# Minibinder replacements against a Microcystis restriction endonuclease domain protein

The target was a restriction endonuclease domain-containing protein from Microcystis, possibly a single domain of it. Its site comprised an exposed strand edge and a neighbouring aromatic surface, bordered by charged residues.

Target sequence: MRKKAIYERTFRTPDYFIYDPFDGNSLQGWHLGADQRYHSLERNERGWLWCETLGYWLGTWEGTIDRETAIWARFYDPEGNLIPLPEEAAQEQAAAAQEQAAAAQEQLNATQQALEAERQRSQQLAARLREMGIEL

Starting 74-residue minibinder: RDRIEFYEFRLPDGTPLFVVFEEDDDGTFTLSVSAVNDAELARFRRRRARSSSSFSRRMRALIASLPSLLRRLQ

Co-folded model of the target and the binder:
């Protein structure tokens, strides 16, 4: 490809990738070696290519973004976790906040139940003491 | 018509990093990533000054993930 030769010889770009979004198997990449030549990157077990300069994987992800289902090119961290899009990151933060609020409400409910149980126990004890002729 | 976008930042050690997205007329895209010296950076900035573009939705998703990835490098 003419662009690849320019990136290799003129720009000397360390990492160069191509992808046809209508062909999920088309992801290719090259890394510039010490010999100033591109060497084809090998796919890992999941079909991903290592981007040495970023320290992240470039791979594919099948799913829906903005109501379009496709095989998307996406980044993964060194541990293999998908890097979230801004909307996905915001949704994760909102879900975490909702979970924290639900936990706080459950704690409040448990405290209120314990308080009511203690009030009932105290009332029962006072009533029993009055039956025994003890004035409170 | 070139559909090209440049994303420029510095790693914590001050090294300039350049990420370039290009989209061909048939929808095929290329991604290039450079950790560059100052001379190479000037070359990329000249390319950026001569370009303007709008990308397909699929390219925008890849580009949009880049800021989150860069925060994790820090």
């Amino acid at each position: 490809m003419r662009k690849k030769a320019i990136y290799e010889r003129t720009f000397r770009t360390p990492d160069y990738f191509i992808y046809d979004p209508f062909d999920g198997n088309s992801l290719q990449g090259w890394h510039l070696g010490a010999d100033q030549r591109y060497h084809s990157l090998e796919r890992n077990e999941r079909g991903w290519l290592w981007c040495e300069t970023l320290g992240y994987w470039l791979g594919t992800w099948e799913g829906t973004i903005d109501r379009e289902t496709a095989i998307w090119a996406r980044f993964y961290d060194p541990e293999g976790n998908l890097i979230p899009l801004p909307e996905e990151a915001a949704q994760e933060q909102a879900a975490a906040a909702q979970e924290q609020a639900a936990a706080a409400q459950e704690q409040l409910n448990a405290t209120q139940q314990a308080l009511e149980a203690e009030r009932q126990r105290s009332q029962q004890l006072a009533a029993r003491l009055r039956e025994m002729g003890i004035e409170l | 018509r070139d559909r090209i976008e440049f994303y420029e930042f510095r790693l914590p050690d001050g090294t300039p990093l350049f990420v370039v997205f290009e989209e061909d007329d048939d929808g095929t895209f290329t991604l290039s990533v450079s950790a560059v010296n100052d001379a190479e950076l000037a070359r990329f900035r000249r390319r950026r000054a001569r370009s303007s573009s709008s990308f397909s939705r699929r390219m925008r998703a890849l580009i949009a993930s880049l800021p989150s990835l860069l925060r994790r490098l820090q």

The binder's third strand initially paired with the backbone of target D15, F17 and Y19, while its second helix lay across target Y56, W72 and F75. All structures and verdicts here came from computation, with no affinity measured. A script chose the binder replacements, and each mutant was built on and compared with the incumbent, the best design so far.

## R57→L/R58→P/L73→I

Both arginines formed salt bridges with target E68. R58 also hydrogen-bonded to target P21 and touched F22, A70 and W72, while L73 met target Y56. The mutant was expected to be a much stronger binder and became the incumbent.

L57 lay against target D66, E68 and W72, P58 against P21 and W72, and I73 had no steady partner. Compact nonpolar side chains may have suited the tryptophan's surroundings better than flexible arginines, though no replacement was isolated.

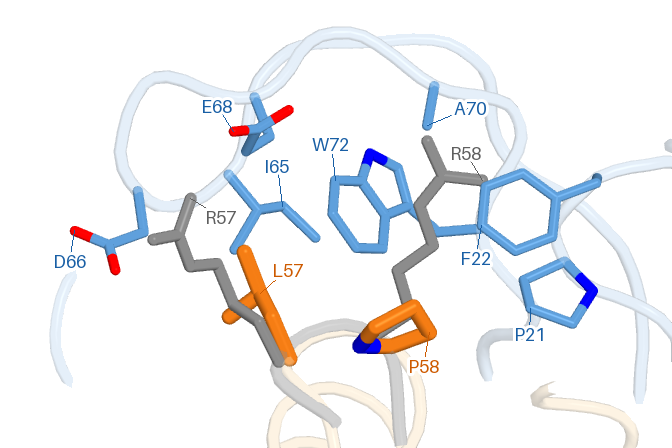
R57→L and R58→P (old side chains gray, new orange) beside target P21, D66, E68 and W72 (blue). Only one of the repeated predictions is pictured each time, with dashes for its possible hydrogen bonds; the text goes by what most predictions agree on, which may be fewer bonds.

## S32→N/S51→F/L69→V

S32 touched target Y7, whereas S51 and L69 had no lasting contact. A weaker binder was predicted. N32 added target Y16, V69 grazed Y56 and F51 found no partner. Elsewhere, packing on target T53 and L54 disappeared, possibly outweighing the gains.

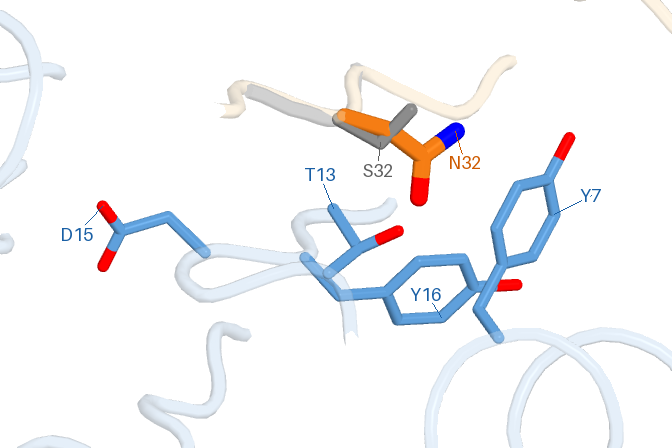
S32→N beside target Y7 and Y16.

## L11→I/S32→N/S65→I

L11 brushed target T53 and L54, S32 met Y7, and S65 skimmed R74, F75, I83 and L85. This mutant was expected to bind far more weakly. No reliable complex emerged, so contacts could not explain the loss.

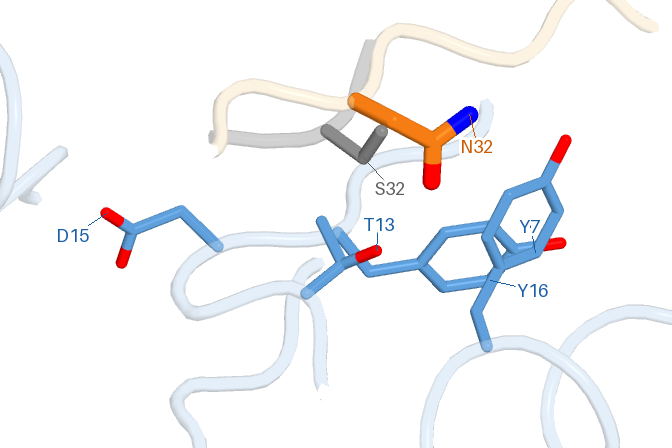
S32→N with target Y7, T13, D15 and Y16.

## F29→L/T30→S/S68→Q

F29 rested on target Y19 and A73, T30 on Y16 and I18, and S68 lacked a steady partner. Predicted binding strengthened, and all three replacements were carried forward.

L29 kept only the backbone hydrogen bond to target Y19, S30 retained Y16, and Q68 lightly touched I83, P84 and A89. Binder S65 gained target I83. Smaller strand residues perhaps let the helix settle closer, although the glutamine could also have contributed.

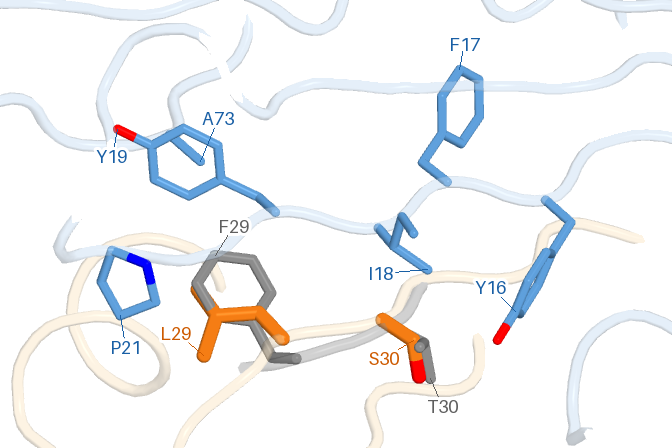
F29→L and T30→S near target Y16, I18, Y19 and A73.

## S30→Y/L31→M/A35→R

S30 contacted target Y16, L31 sat against F17 and F75, and A35 grazed T53. Expected binding hardly moved, so the incumbent stayed. Y30 switched to target K3 and I18, and R35 engaged nothing consistently. M31 reproduced leucine's contacts, as might be expected of a similarly sized hydrophobic residue.

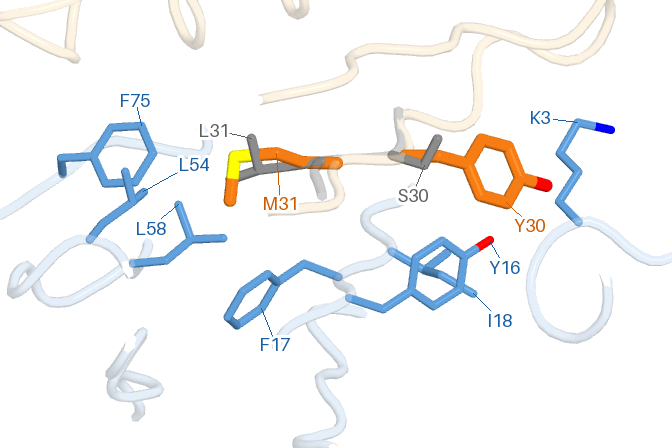
S30→Y and L31→M among target K3, F17, I18 and F75.

## L29→I/L31→G/S32→N

L29 and L31 paired with the backbone of target Y19 and F17, and S32 touched Y7. The mutant was expected to bind about as well and was not kept. Both backbone bonds survived. G31 lost the packing against target F17 and F75, while N32 added T13 and Y16. Strand pairing apparently mattered more here than the side chain at 31.

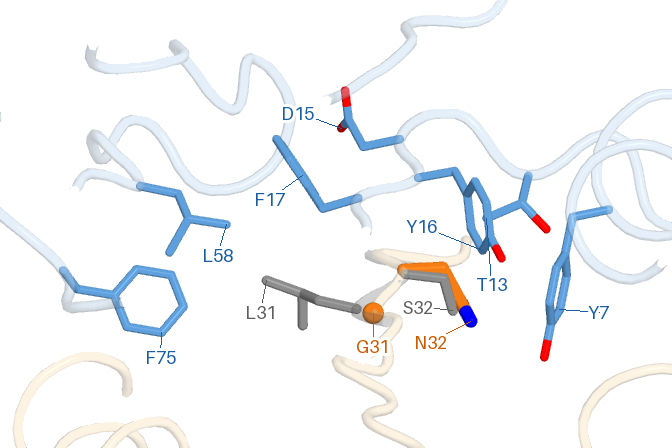
L31→G and S32→N near target Y7, Y16, F17 and F75.

## Q68→N/L69→V

Q68 skimmed target I83, P84 and A89, while L69 nestled against L54, Y56 and F75. Predicted affinity was essentially unchanged, leaving the incumbent in place. N68 lost its contacts and V69 only brushed target Y56. A new hydrogen bond from binder S65 to the target F75 backbone may have compensated.

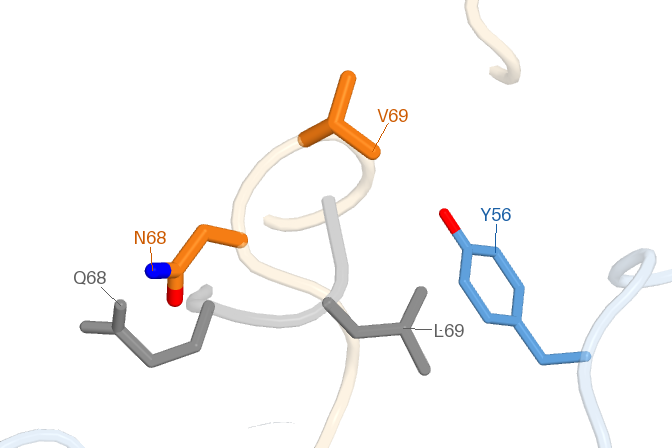
Q68→N and L69→V with target Y56, the old binder superimposed on the new pose.

## S32→F/S65→M

The serines touched target Y7 and I83, respectively. The result was expected to be a much weaker binder. F32 added target Y16 and M65 reached L85 and P86, but binder L31 lost target F75 and binder L57 lost target D66. The added bulk probably displaced neighbouring contacts.

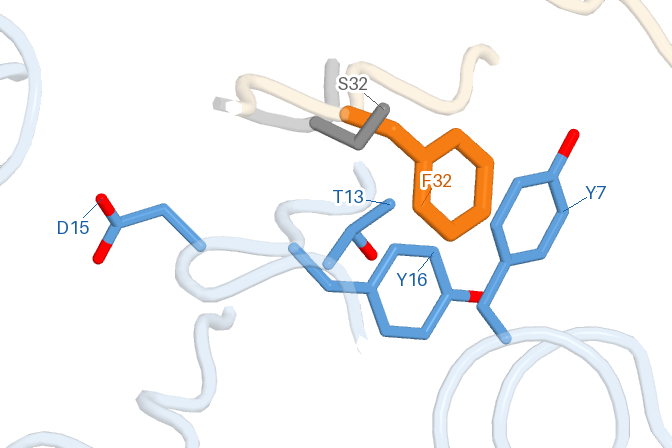
S32→F beside target Y7 and Y16.

## R1→Q/F44→V

R1 had no stable target contact, and F44 only grazed target F11. Expected to be a stronger binder, this mutant became the incumbent. Neither new residue held a contact, but binder S34 gained target T13, E40 gained target F11, and R47 approached the like-charged target K3. Any benefit seemed indirect, and the contacts did not settle its cause.

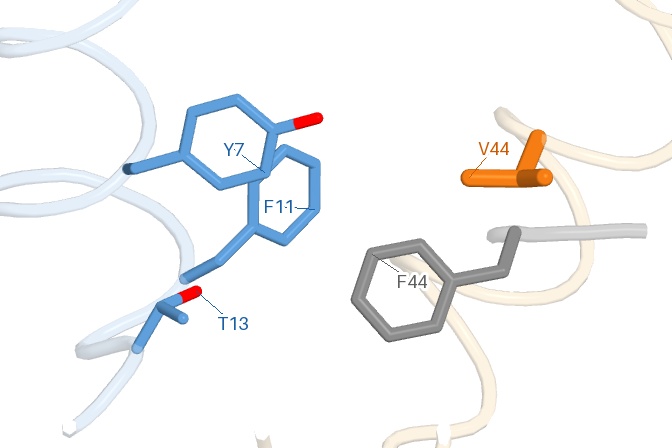
F44→V near target Y7, F11 and T13.

## L11→T/S30→V/V33→K

L11 brushed target T53 and S30 met Y16. V33 paired with target D15 and leaned on C51 and T53. Modelled binding weakened.

T11 made no steady contact, and K33 touched only target T13. The strand slipped by one residue, with binder T28 and V30 now pairing with target Y19 and F17. A long, charged lysine may have fitted poorly into valine's niche.

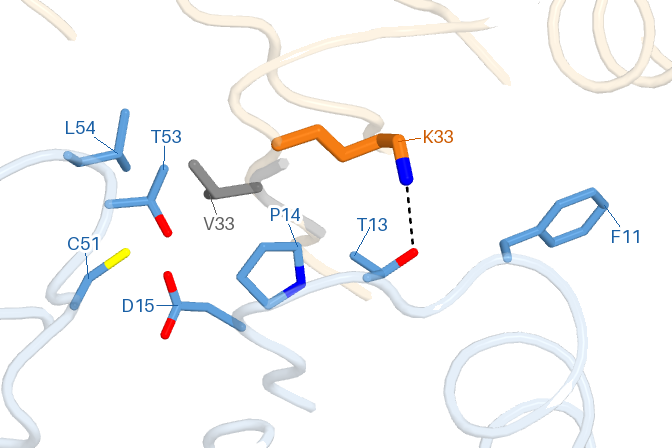
V33→K among target T13, D15, C51 and T53.

## D2→N/L29→F/L57→R

D2 formed a salt bridge with target K3, L29 paired with Y19, and L57 covered D66, E68 and W72. A far weaker binder was predicted.

N2 lost the bridge, although R57 formed one with target E68 and F29 packed against Y19, P21 and A73. Restoring these two starting residues plausibly undid earlier gains, but the lost charge at position 2 could also have mattered.

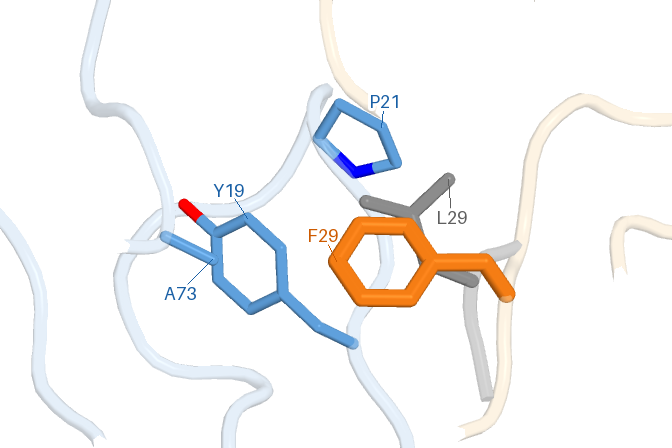
L29→F beside target Y19, P21 and A73.

## L29→F/L62→F/S65→L

L29 paired with target Y19, L62 rested on A73 and F75, and S65 touched I83. Expected affinity fell sharply. F29 reached target P21 and L65 met R74 and F75, but F62 had no steady partner and binder L57 left target D66 and W72. Larger side chains likely prevented the helix from seating.

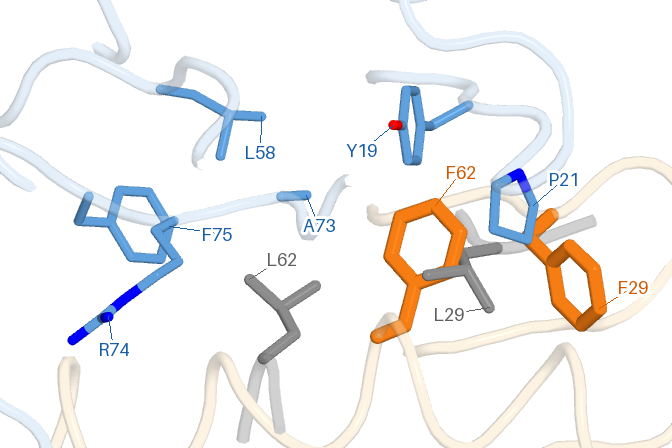
L29→F and L62→F near target Y19, P21, A73 and F75.

## L29→V/V33→K/A39→I

L29 and V33 paired with target Y19 and D15, and A39 skimmed F11. The mutant was expected to be a much weaker binder. It could not be placed with confidence, leaving no contacts to interpret. K33 was a suspect, having also accompanied the strand slip.

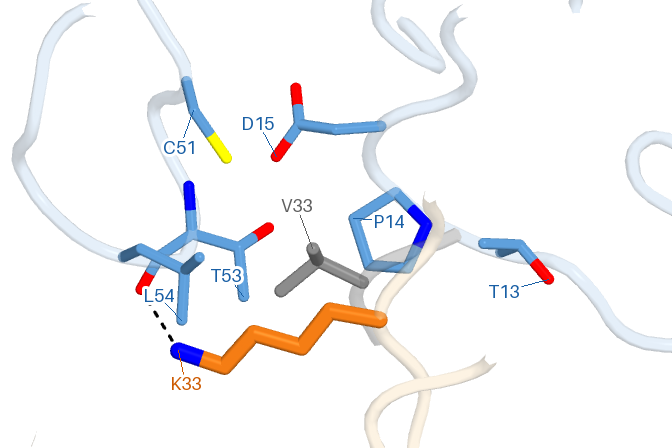
V33→K with target D15, C51 and T53.

## S51→F/L69→V

S51 had no steady partner, while L69 contacted target L54, Y56 and F75. Binding was predicted to weaken. V69 exchanged target L54 for I83, and F51 remained unengaged. Since V69 had been tolerated alongside N68, the loop phenylalanine may have been the liability, though its contacts offered no explanation.

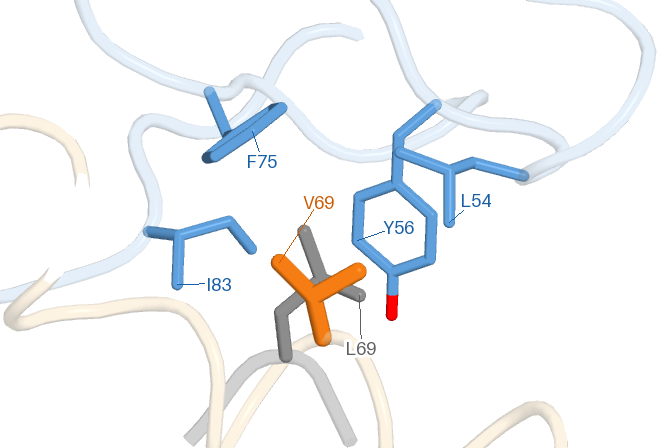
L69→V among target L54, Y56, F75 and I83.

## L29→M/S30→L/R43→I

L29 paired with target Y19, S30 touched Y16, and R43 lay on F11. Computed binding was comparable, and the incumbent was retained. M29 added packing against target Y19 and P21, L30 added K3 and I18, and I43 kept F11. Lost helix contacts with target A73 and I83 perhaps cancelled the gains.

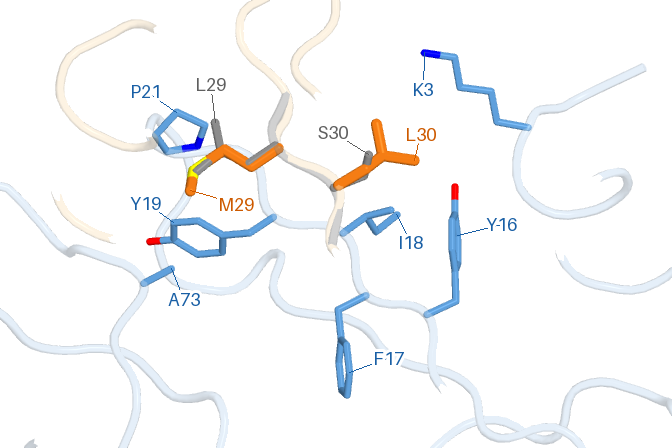
L29→M and S30→L near target K3, Y16, I18, Y19 and P21.

## E22→V/S51→F

E22 formed a salt bridge with target K3 and a hydrogen bond with Y7, while S51 had no lasting contact. This mutant was expected to be a weaker binder. V22 touched target Y7 but could make neither polar interaction, and F51 again found no partner. Losing those bonds was a plausible cost, inseparable here from any effect of F51.

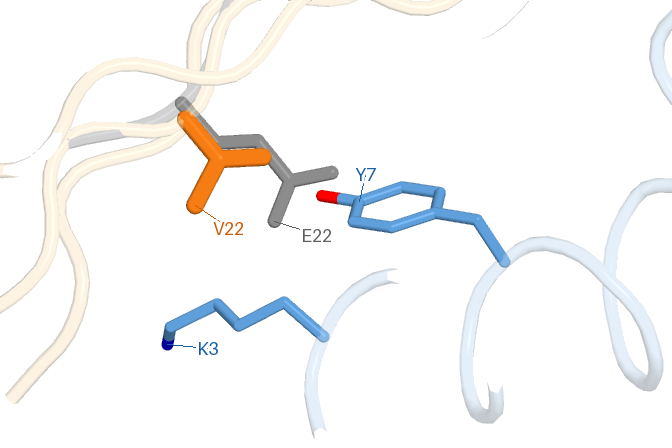
E22→V beside target K3 and Y7.

## R1→Q/F29→L/T30→S/F44→V/R57→L/R58→P/S68→Q/L73→I

The best design overall carried these replacements. Its interface was confidently modelled, and it was expected to be a much stronger binder than the start.

Final sequence: QDRIEFYEFRLPDGTPLFVVFEEDDDGTLSLSVSAVNDAELARVRRRRARSSSSFSLPMRALIASLPQLLRRIQ

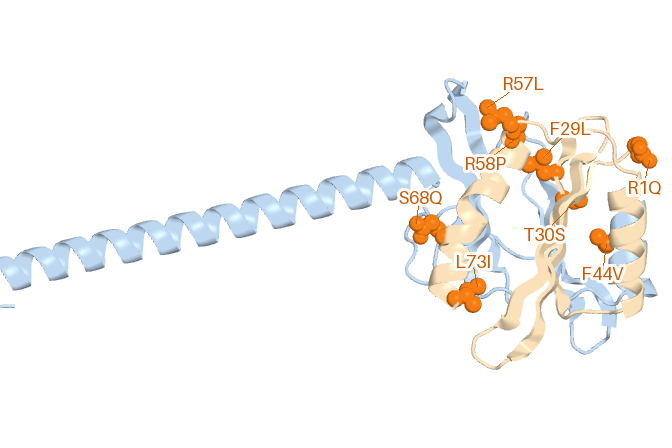
The final complex, with the target pale blue, the binder pale orange and side chains differing from the start as orange spheres.

The predictions favored a binder strand paired through positions 29, 31 and 33 with target Y19, F17 and D15. Leucine, isoleucine or methionine suited 29, valine suited 33, and 30 and 31 tolerated varied side chains. On the helix, they favored leucine and proline at 57 and 58 against target W72, leucines at 62 and 69 around target F75, and a small serine at 65. Acidic residues at 2 and 22 complemented target K3.

The predictions disfavored lysine at 33, larger hydrophobic residues at 65, arginine at 57, and phenylalanine at 29, 32, 51 or 62, although each was changed only alongside other replacements. Preserving strand register and leaving room for the helix appeared more useful than adding bulk.